Side-chain swaps in a nanobody against a DUF2507 protein

The target was a DUF2507 domain-containing protein from Planococcaceae: MSQELTQNVSAFGYELIRDHILSSILGKNEEDILYWAGKELARKFPATTIEEVLQFFADASWGILTLDKQSKDEAFFTLSGAEDLLHITHRCFRLEAGFLAEQHQNMSGLLTECLDDKHERKNSVTFHVKWDLKDPIER

The starting binder was a nanobody (VHH) of 116 residues: QLQLVESGGGLVQAGGSLRLSCTASGSAFFMGWFRQGPGKEREFVAVIAVLSGNTYYVDSVKGRFTISRDNAKNTLYLQMNSLKSEDTAVYYCAALTIGDPVSVYWGKGTRVTVSS

A model of the two together, with the target as the first chain:
């Protein structure tokens, strides 16, 4: 078994970094910087399939990500999880949005962006990934 | 334990230039600069992703400041041009490591004073 299976980051430790330390030091720039940083994480941990992206979310303890619907130029994902791990009210999910956008951009070669939409009653976040069929990126 | 040591701060006249340095004892995924002006909260200035070299800047410094890194020396730089009095602050080097665990490290800061 992988050694990663024998160690867990406490939910409080993750919450301190994600929801308190980063939020405090980034201030009004948190959304833009986290979106940018999510894209940088995707460059370090590139995925070649959607299944690898879903697995990354589980491995990073970001939550359970599912693909709901995909068409020619957009896809919808739902992120869910235990309430003590997925702090929807206070957490900025631009990090996950940037990660998703960059992973799809890498796999498709098309300019891709992602928006997040929080659903507090369902304890979930919907990600709307949208790409431009006419705007290929440089490799 | 990642250690960050800043240098290069000082007194400079408005319109002038100054280059800050930050030497790191090890590797990081992001390195960046923050600043705290008199009576203000600490604010973000610039960040570089170490592997890609991609950068991001706060709007107030775009076009005037340039963040860069010397990979061989593990040294982060901030070239500050066209300095203004509102740039007066203590500048802090910061690094974020990813892995086990994710950690944020800070330097002690270096003071920059821009006189009119």

The site was almost entirely helical. It offered a hydrophobic surface that included target I17, I21, I25, L26, I33, W36, A37, L41 and the loop residue F45, along with the charged side chains of D32, E40, R43 and K44. Nothing here was measured: the structures and effects on binding came from a structure prediction model and are, presumably, reasonable guesses.

Residues are numbered sequentially along each chain, without an antibody numbering scheme. Every swap was made in the binder, and each trial was compared with the reference, meaning the best design so far, initially the starting nanobody.

Trial 1, F29->Y + F30->M + S52->I + L96->F, was predicted to weaken binding greatly. In the reference, binder F29 lay against target E40, L41 and K44, binder F30 covered target W36, A37 and E40, and binder S52 hydrogen-bonded to E40. Isoleucine cannot make that bond, but the variant had no reliable pose, so the damage could not be traced to one swap.

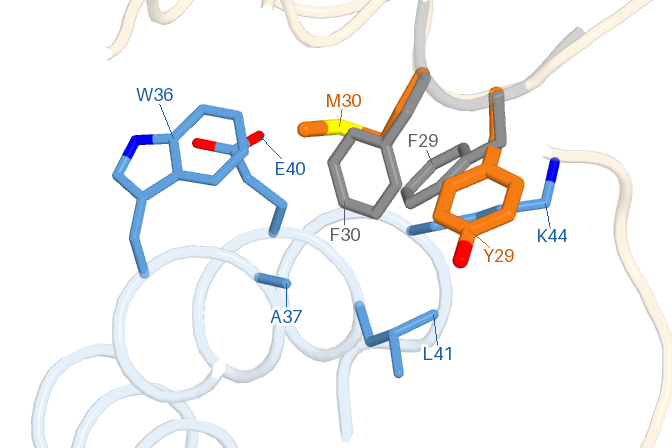
F29->Y and F30->M are overlaid on the reference pose near target W36, A37, E40, L41 and K44, with old side chains gray, new ones orange and target residues blue. The close-ups each come from a single predicted structure, whose polar contacts are dashed; the text follows the consensus of the predictions, so the two can differ.

Trial 2, Y56->A + V102->P, gave a large predicted loss. Binder Y56 had rested on target I33 and W36, and binder V102 on target I17. The new contacts were uncertain, but alanine removes a broad ring and proline restricts the backbone, and either could have disturbed the fit.

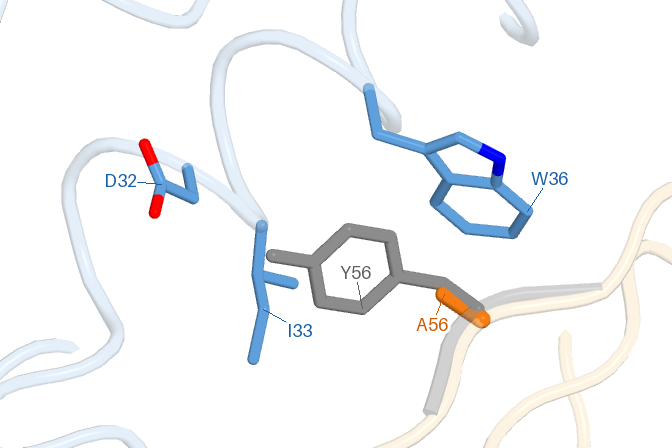
Y56->A is overlaid on the reference pose beside target D32, I33 and W36.

In trial 3, F30->Y + L51->I + N54->E + Y56->R was predicted to diminish binding sharply. All four original residues touched the target, including binder L51 at target K44 and binder N54 through a hydrogen bond to target E40. With so much altered and no dependable placement, the trial said little about any single position.

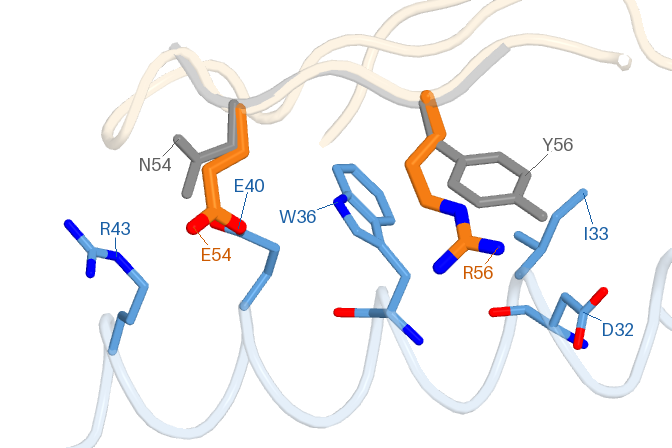
Y56->R and N54->E are overlaid on the reference pose near target D32, I33, W36, E40 and R43.

Trial 4 made only F30->H, and the predicted loss was large. Replacing the phenyl ring that lay on target W36, A37 and E40 was enough to leave the binder without a trustworthy pose. Histidine is also flat but is smaller and more polar, which suggested that this patch needs a substantial nonpolar face.

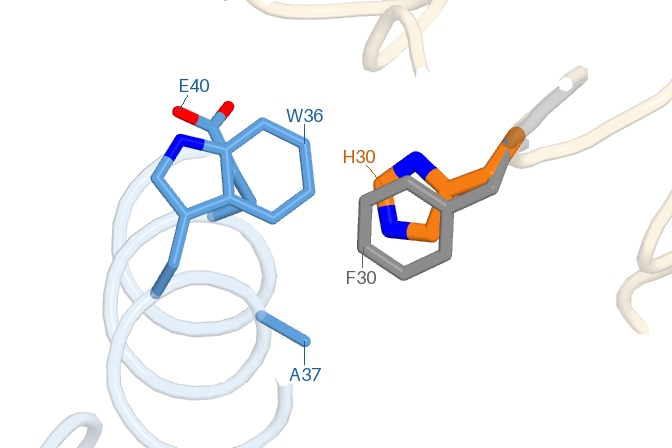
F30->H is overlaid on the reference pose against target W36, A37 and E40.

Trial 5, F30->H + T55->S, was likewise predicted to weaken binding greatly. Binder T55 had only grazed target W36, and removing its methyl group did not restore a reliable pose. The histidine was sufficient to account for the result.

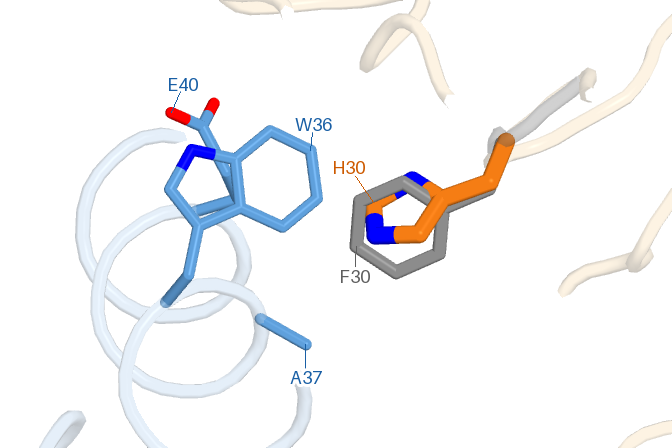
Target W36, A37 and E40 are drawn around F30->H, overlaid on the reference pose.

Trial 6, A49->N + S52->R + T55->S + L96->M, brought a steep predicted loss. Binder A49 had sat against target W36 and E40, with binder S52 bonded to the same glutamate. Larger residues may have crowded this spot despite arginine's complementary charge, although the variant could not be placed well enough to tell.

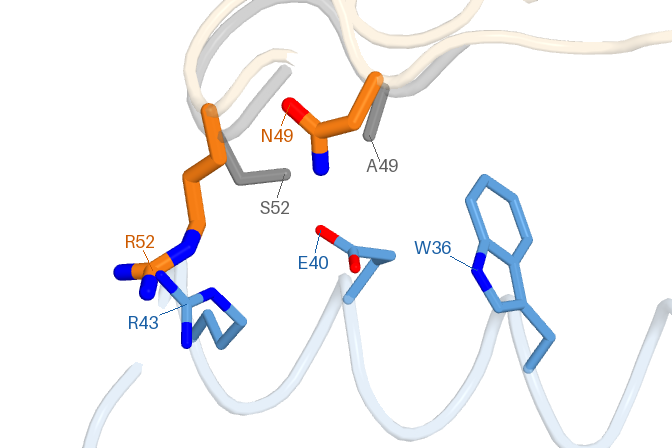
S52->R and A49->N are overlaid on the reference pose near target W36, E40 and R43.

In trial 7, S52->G + I98->Q was predicted to diminish binding greatly. Glycine removed the hydroxyl that bonded to target E40, while glutamine put a polar amide where binder I98 had met target K44 and F45. Either was a plausible cause, and no firm pose emerged to separate them.

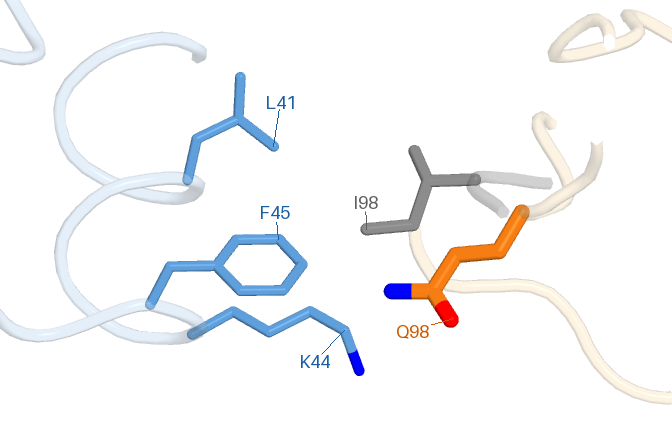
I98->Q is overlaid on the reference pose beside target L41, K44 and F45.

Trial 8, Y56->F + V102->L, was a predicted loss, though less severe than the preceding ones. One swap removed the hydroxyl from the ring lying on target I33 and W36, and the other enlarged the side chain touching target I17. Even these conservative changes left the placement uncertain, and the old contacts did not explain why.

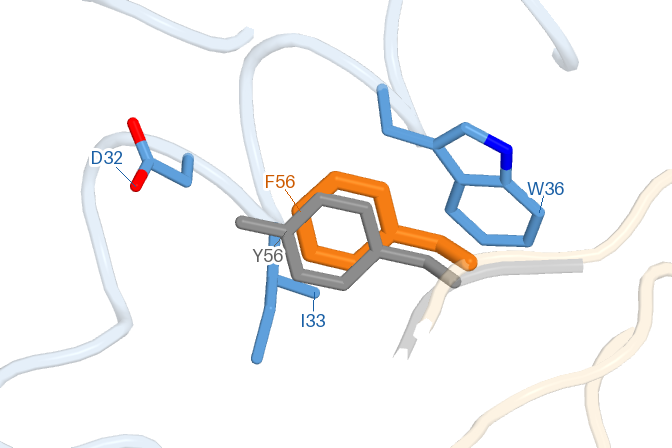
Y56->F is shown with target D32, I33 and W36.

Trial 9, A49->S + S52->Y + Y56->R + D100->L, was predicted to weaken binding sharply. Binder D100 had scarcely reached target Q7, whereas the other three residues sat on target W36 or E40. A bulky tyrosine in place of the small, hydrogen-bonding serine was one possible cause, but no reliable new contacts were available.

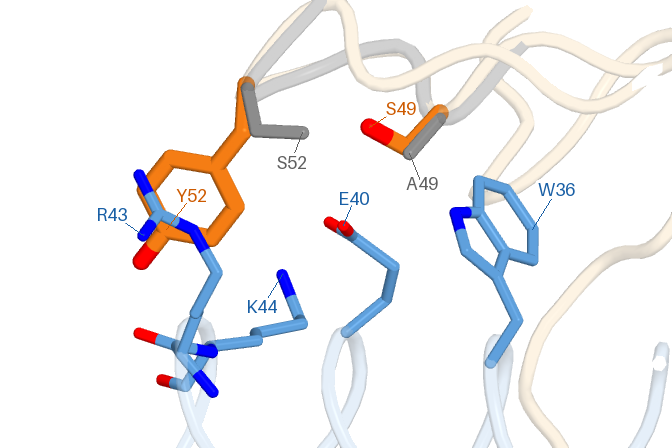
S52->Y and A49->S are overlaid on the reference pose near target W36, E40, R43 and K44.

Trial 10 combined F29->I + V47->T + N54->G + L96->N, for a large predicted loss. It removed the ring of binder F29 and the hydrogen bond from binder N54 to target E40. It also added polarity where binder V47 had met target W36 and binder L96 had brushed target L22. No dependable pose remained, and the effects may have accumulated.

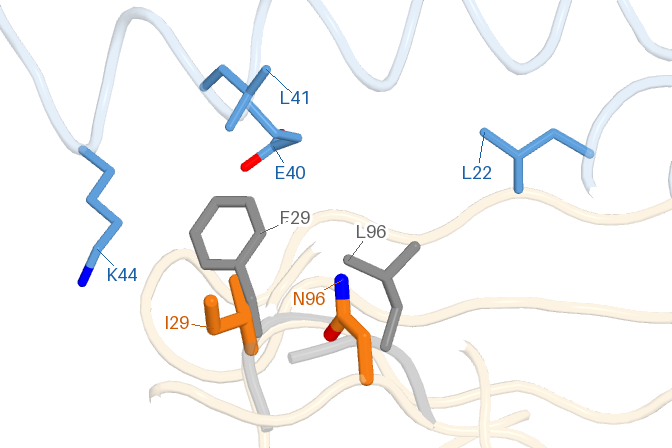
F29->I and L96->N are overlaid on the reference pose with target L22, E40, L41 and K44.

In trial 11, F30->A + V47->M + L51->Q + N54->G was predicted to diminish binding greatly. The original residues had covered target W36, A37, E40 and K44, and their replacements could not be placed with confidence. Trial 4 made the missing binder F30 ring a likely contributor. The starting design remained the reference.

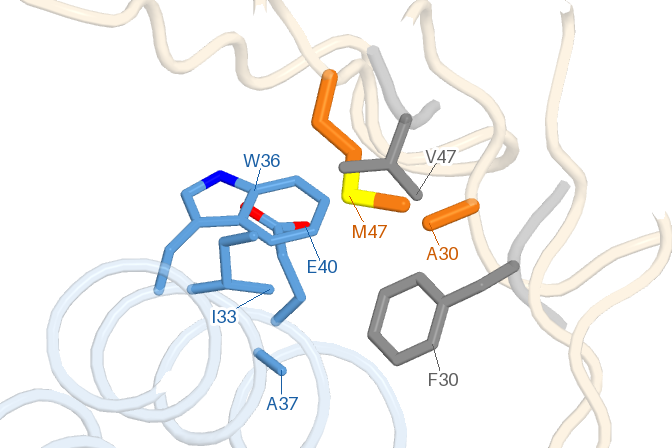
F30->A and V47->M are shown with target I33, W36, A37 and E40.

Trial 12, N54->E + V104->L, was predicted to strengthen binding. Binder position 54 gave up its hydrogen bond to target E40 and lay against target W36 instead. Binder L104 lightly touched target I21 and I25, where valine had made no consistent contact. Extra nonpolar contact may have helped, but these modest changes did not clearly explain the gain, particularly with a new acid near E40. N54->E had also appeared in trial 3, a reminder that a losing combination does not rule out each of its members. Both swaps entered the reference.

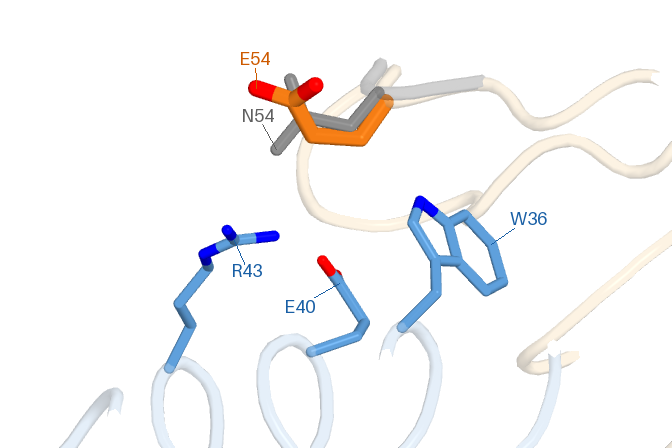
N54->E is shown with target W36, E40 and R43.

Trial 13, F29->V + I98->T, produced a large predicted loss against that new reference. Binder F29 and I98 had together covered target E40, L41, K44 and F45. Shortening both probably left this end of the site poorly packed, although the variant's pose was too uncertain to confirm it.

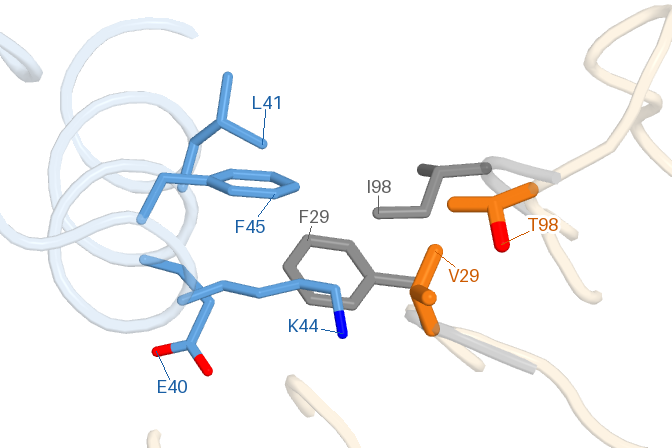
F29->V and I98->T are overlaid on the reference pose near target E40, L41, K44 and F45.

Trial 14, the single swap L51->D, was predicted to boost binding. Leucine had simply leaned on target K44, whereas aspartate formed a salt bridge with it. Elsewhere, binder E54 gained contact with target E40, and binder I98 lost contact with K44. The gain belonged to this swap, most likely because it paired the lysine with an opposite charge, and it was carried forward.

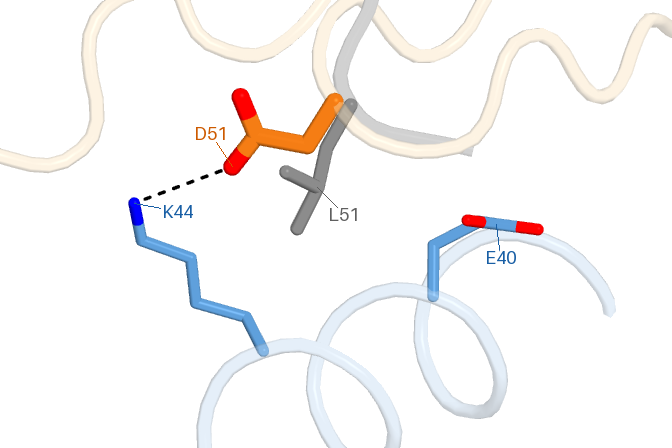
L51->D is shown with target E40 and K44.

Trial 15, I48->V, left predicted binding essentially unchanged. Both side chains only skimmed target W36, so the missing methyl group apparently mattered little to the interface. The reference kept its isoleucine.

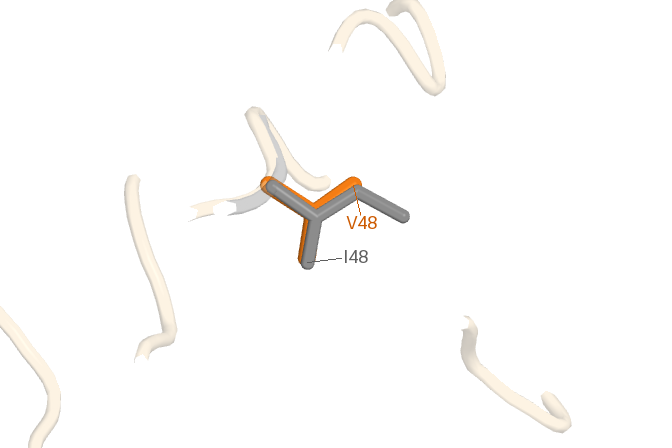
I48->V is shown with no target residue close enough to be drawn.

In trial 16, T55->V + I98->N was predicted to weaken binding greatly. Binder T55 had made only a glancing contact with target W36, while binder I98 had rested on target F45. No reliable pose resulted. As in trials 7 and 13, a polar replacement for I98 accompanied a large loss, suggesting a need for hydrophobic contact, though that position was never changed alone.

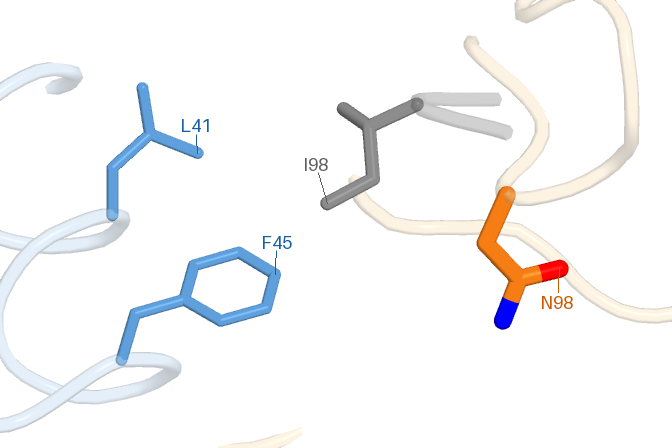
I98->N is overlaid on the reference pose beside target L41 and F45.

Trial 17, F30->A + T55->S, gave a heavy predicted loss. Binder A30 kept none of the ring's steady contacts with target W36, A37 and E40, while binder S55 grazed W36 much as threonine had. A new hydrogen bond from binder Y56 to target D32 did not compensate. The lost ring was the likelier cause, in agreement with trial 4.

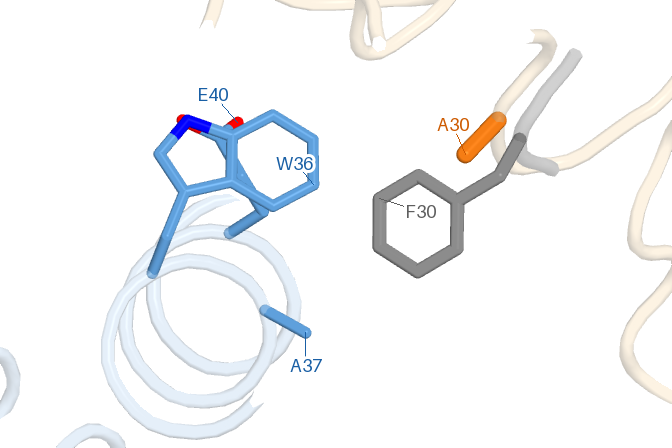
F30->A is shown with target W36, A37 and E40.

Trial 18, F29->M + E54->S + Y56->K + D100->T, was predicted to strengthen binding, and all four swaps joined the reference. Binder M29 preserved the contacts with target E40, L41 and K44. Binder S54 hydrogen-bonded to target W36 and E40 and lay against W36, where glutamate had only rested on E40. Binder K56 kept tyrosine's contacts with target I33 and W36 while turning a packing contact with target D32 into a salt bridge. Binder T100 lost aspartate's contact with target V9.

Elsewhere, binder F44 gained a backbone-to-backbone hydrogen bond with target I25 and a contact with target N29, and binder I98 again reached target K44. Better polar pairing with little sacrifice of packing was a plausible explanation, but no swap could be credited separately. Arginine at binder position 56 had appeared in two losing combinations, so a positive charge there did not guarantee a gain.

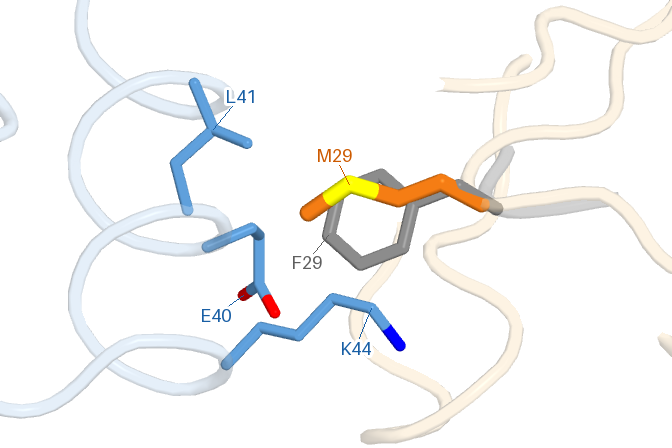
F29->M is shown with target E40, L41 and K44.

The design from trial 18 was the best overall, with a large predicted gain over the start. It carried F29->M + L51->D + N54->S + Y56->K + D100->T + V104->L, and its modelled interface was confident.

Its sequence was: QLQLVESGGGLVQAGGSLRLSCTASGSAMFMGWFRQGPGKEREFVAVIAVDSGSTKYVDSVKGRFTISRDNAKNTLYLQMNSLKSEDTAVYYCAALTIGTPVSLYWGKGTRVTVSS

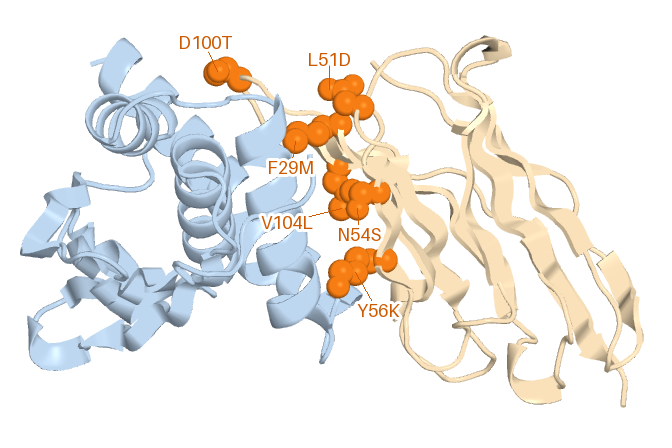
The whole final complex is shown with the target pale blue, the binder pale orange and the side chains that differ from the start as orange spheres.

For this target, the predictions favored a hydrophobic core contact bordered by matched polar groups. The clearest preference was for phenylalanine at binder position 30, against target W36, A37 and E40. Binder I98 on target K44 and F45 also appeared important, and binder position 29 accommodated phenylalanine or methionine over target L41. Binder V47 and A49 lay on target W36, and binder V102 on target Y14 and I17. Binder F34, F44 and W106 covered the region around target I25 and L26, but were never varied.

Around that core, the predictions favored aspartate at binder position 51 to pair with target K44, the only gain isolated to one swap. With less direct support, they favored serines at binder positions 52 and 54 to hydrogen-bond with target E40, and lysine at binder position 56 to reach target D32 while covering I33 and W36. They argued most strongly against making binder F30 smaller or more polar and, from combined swaps only, against making binder I98 polar or replacing binder S52 or V102.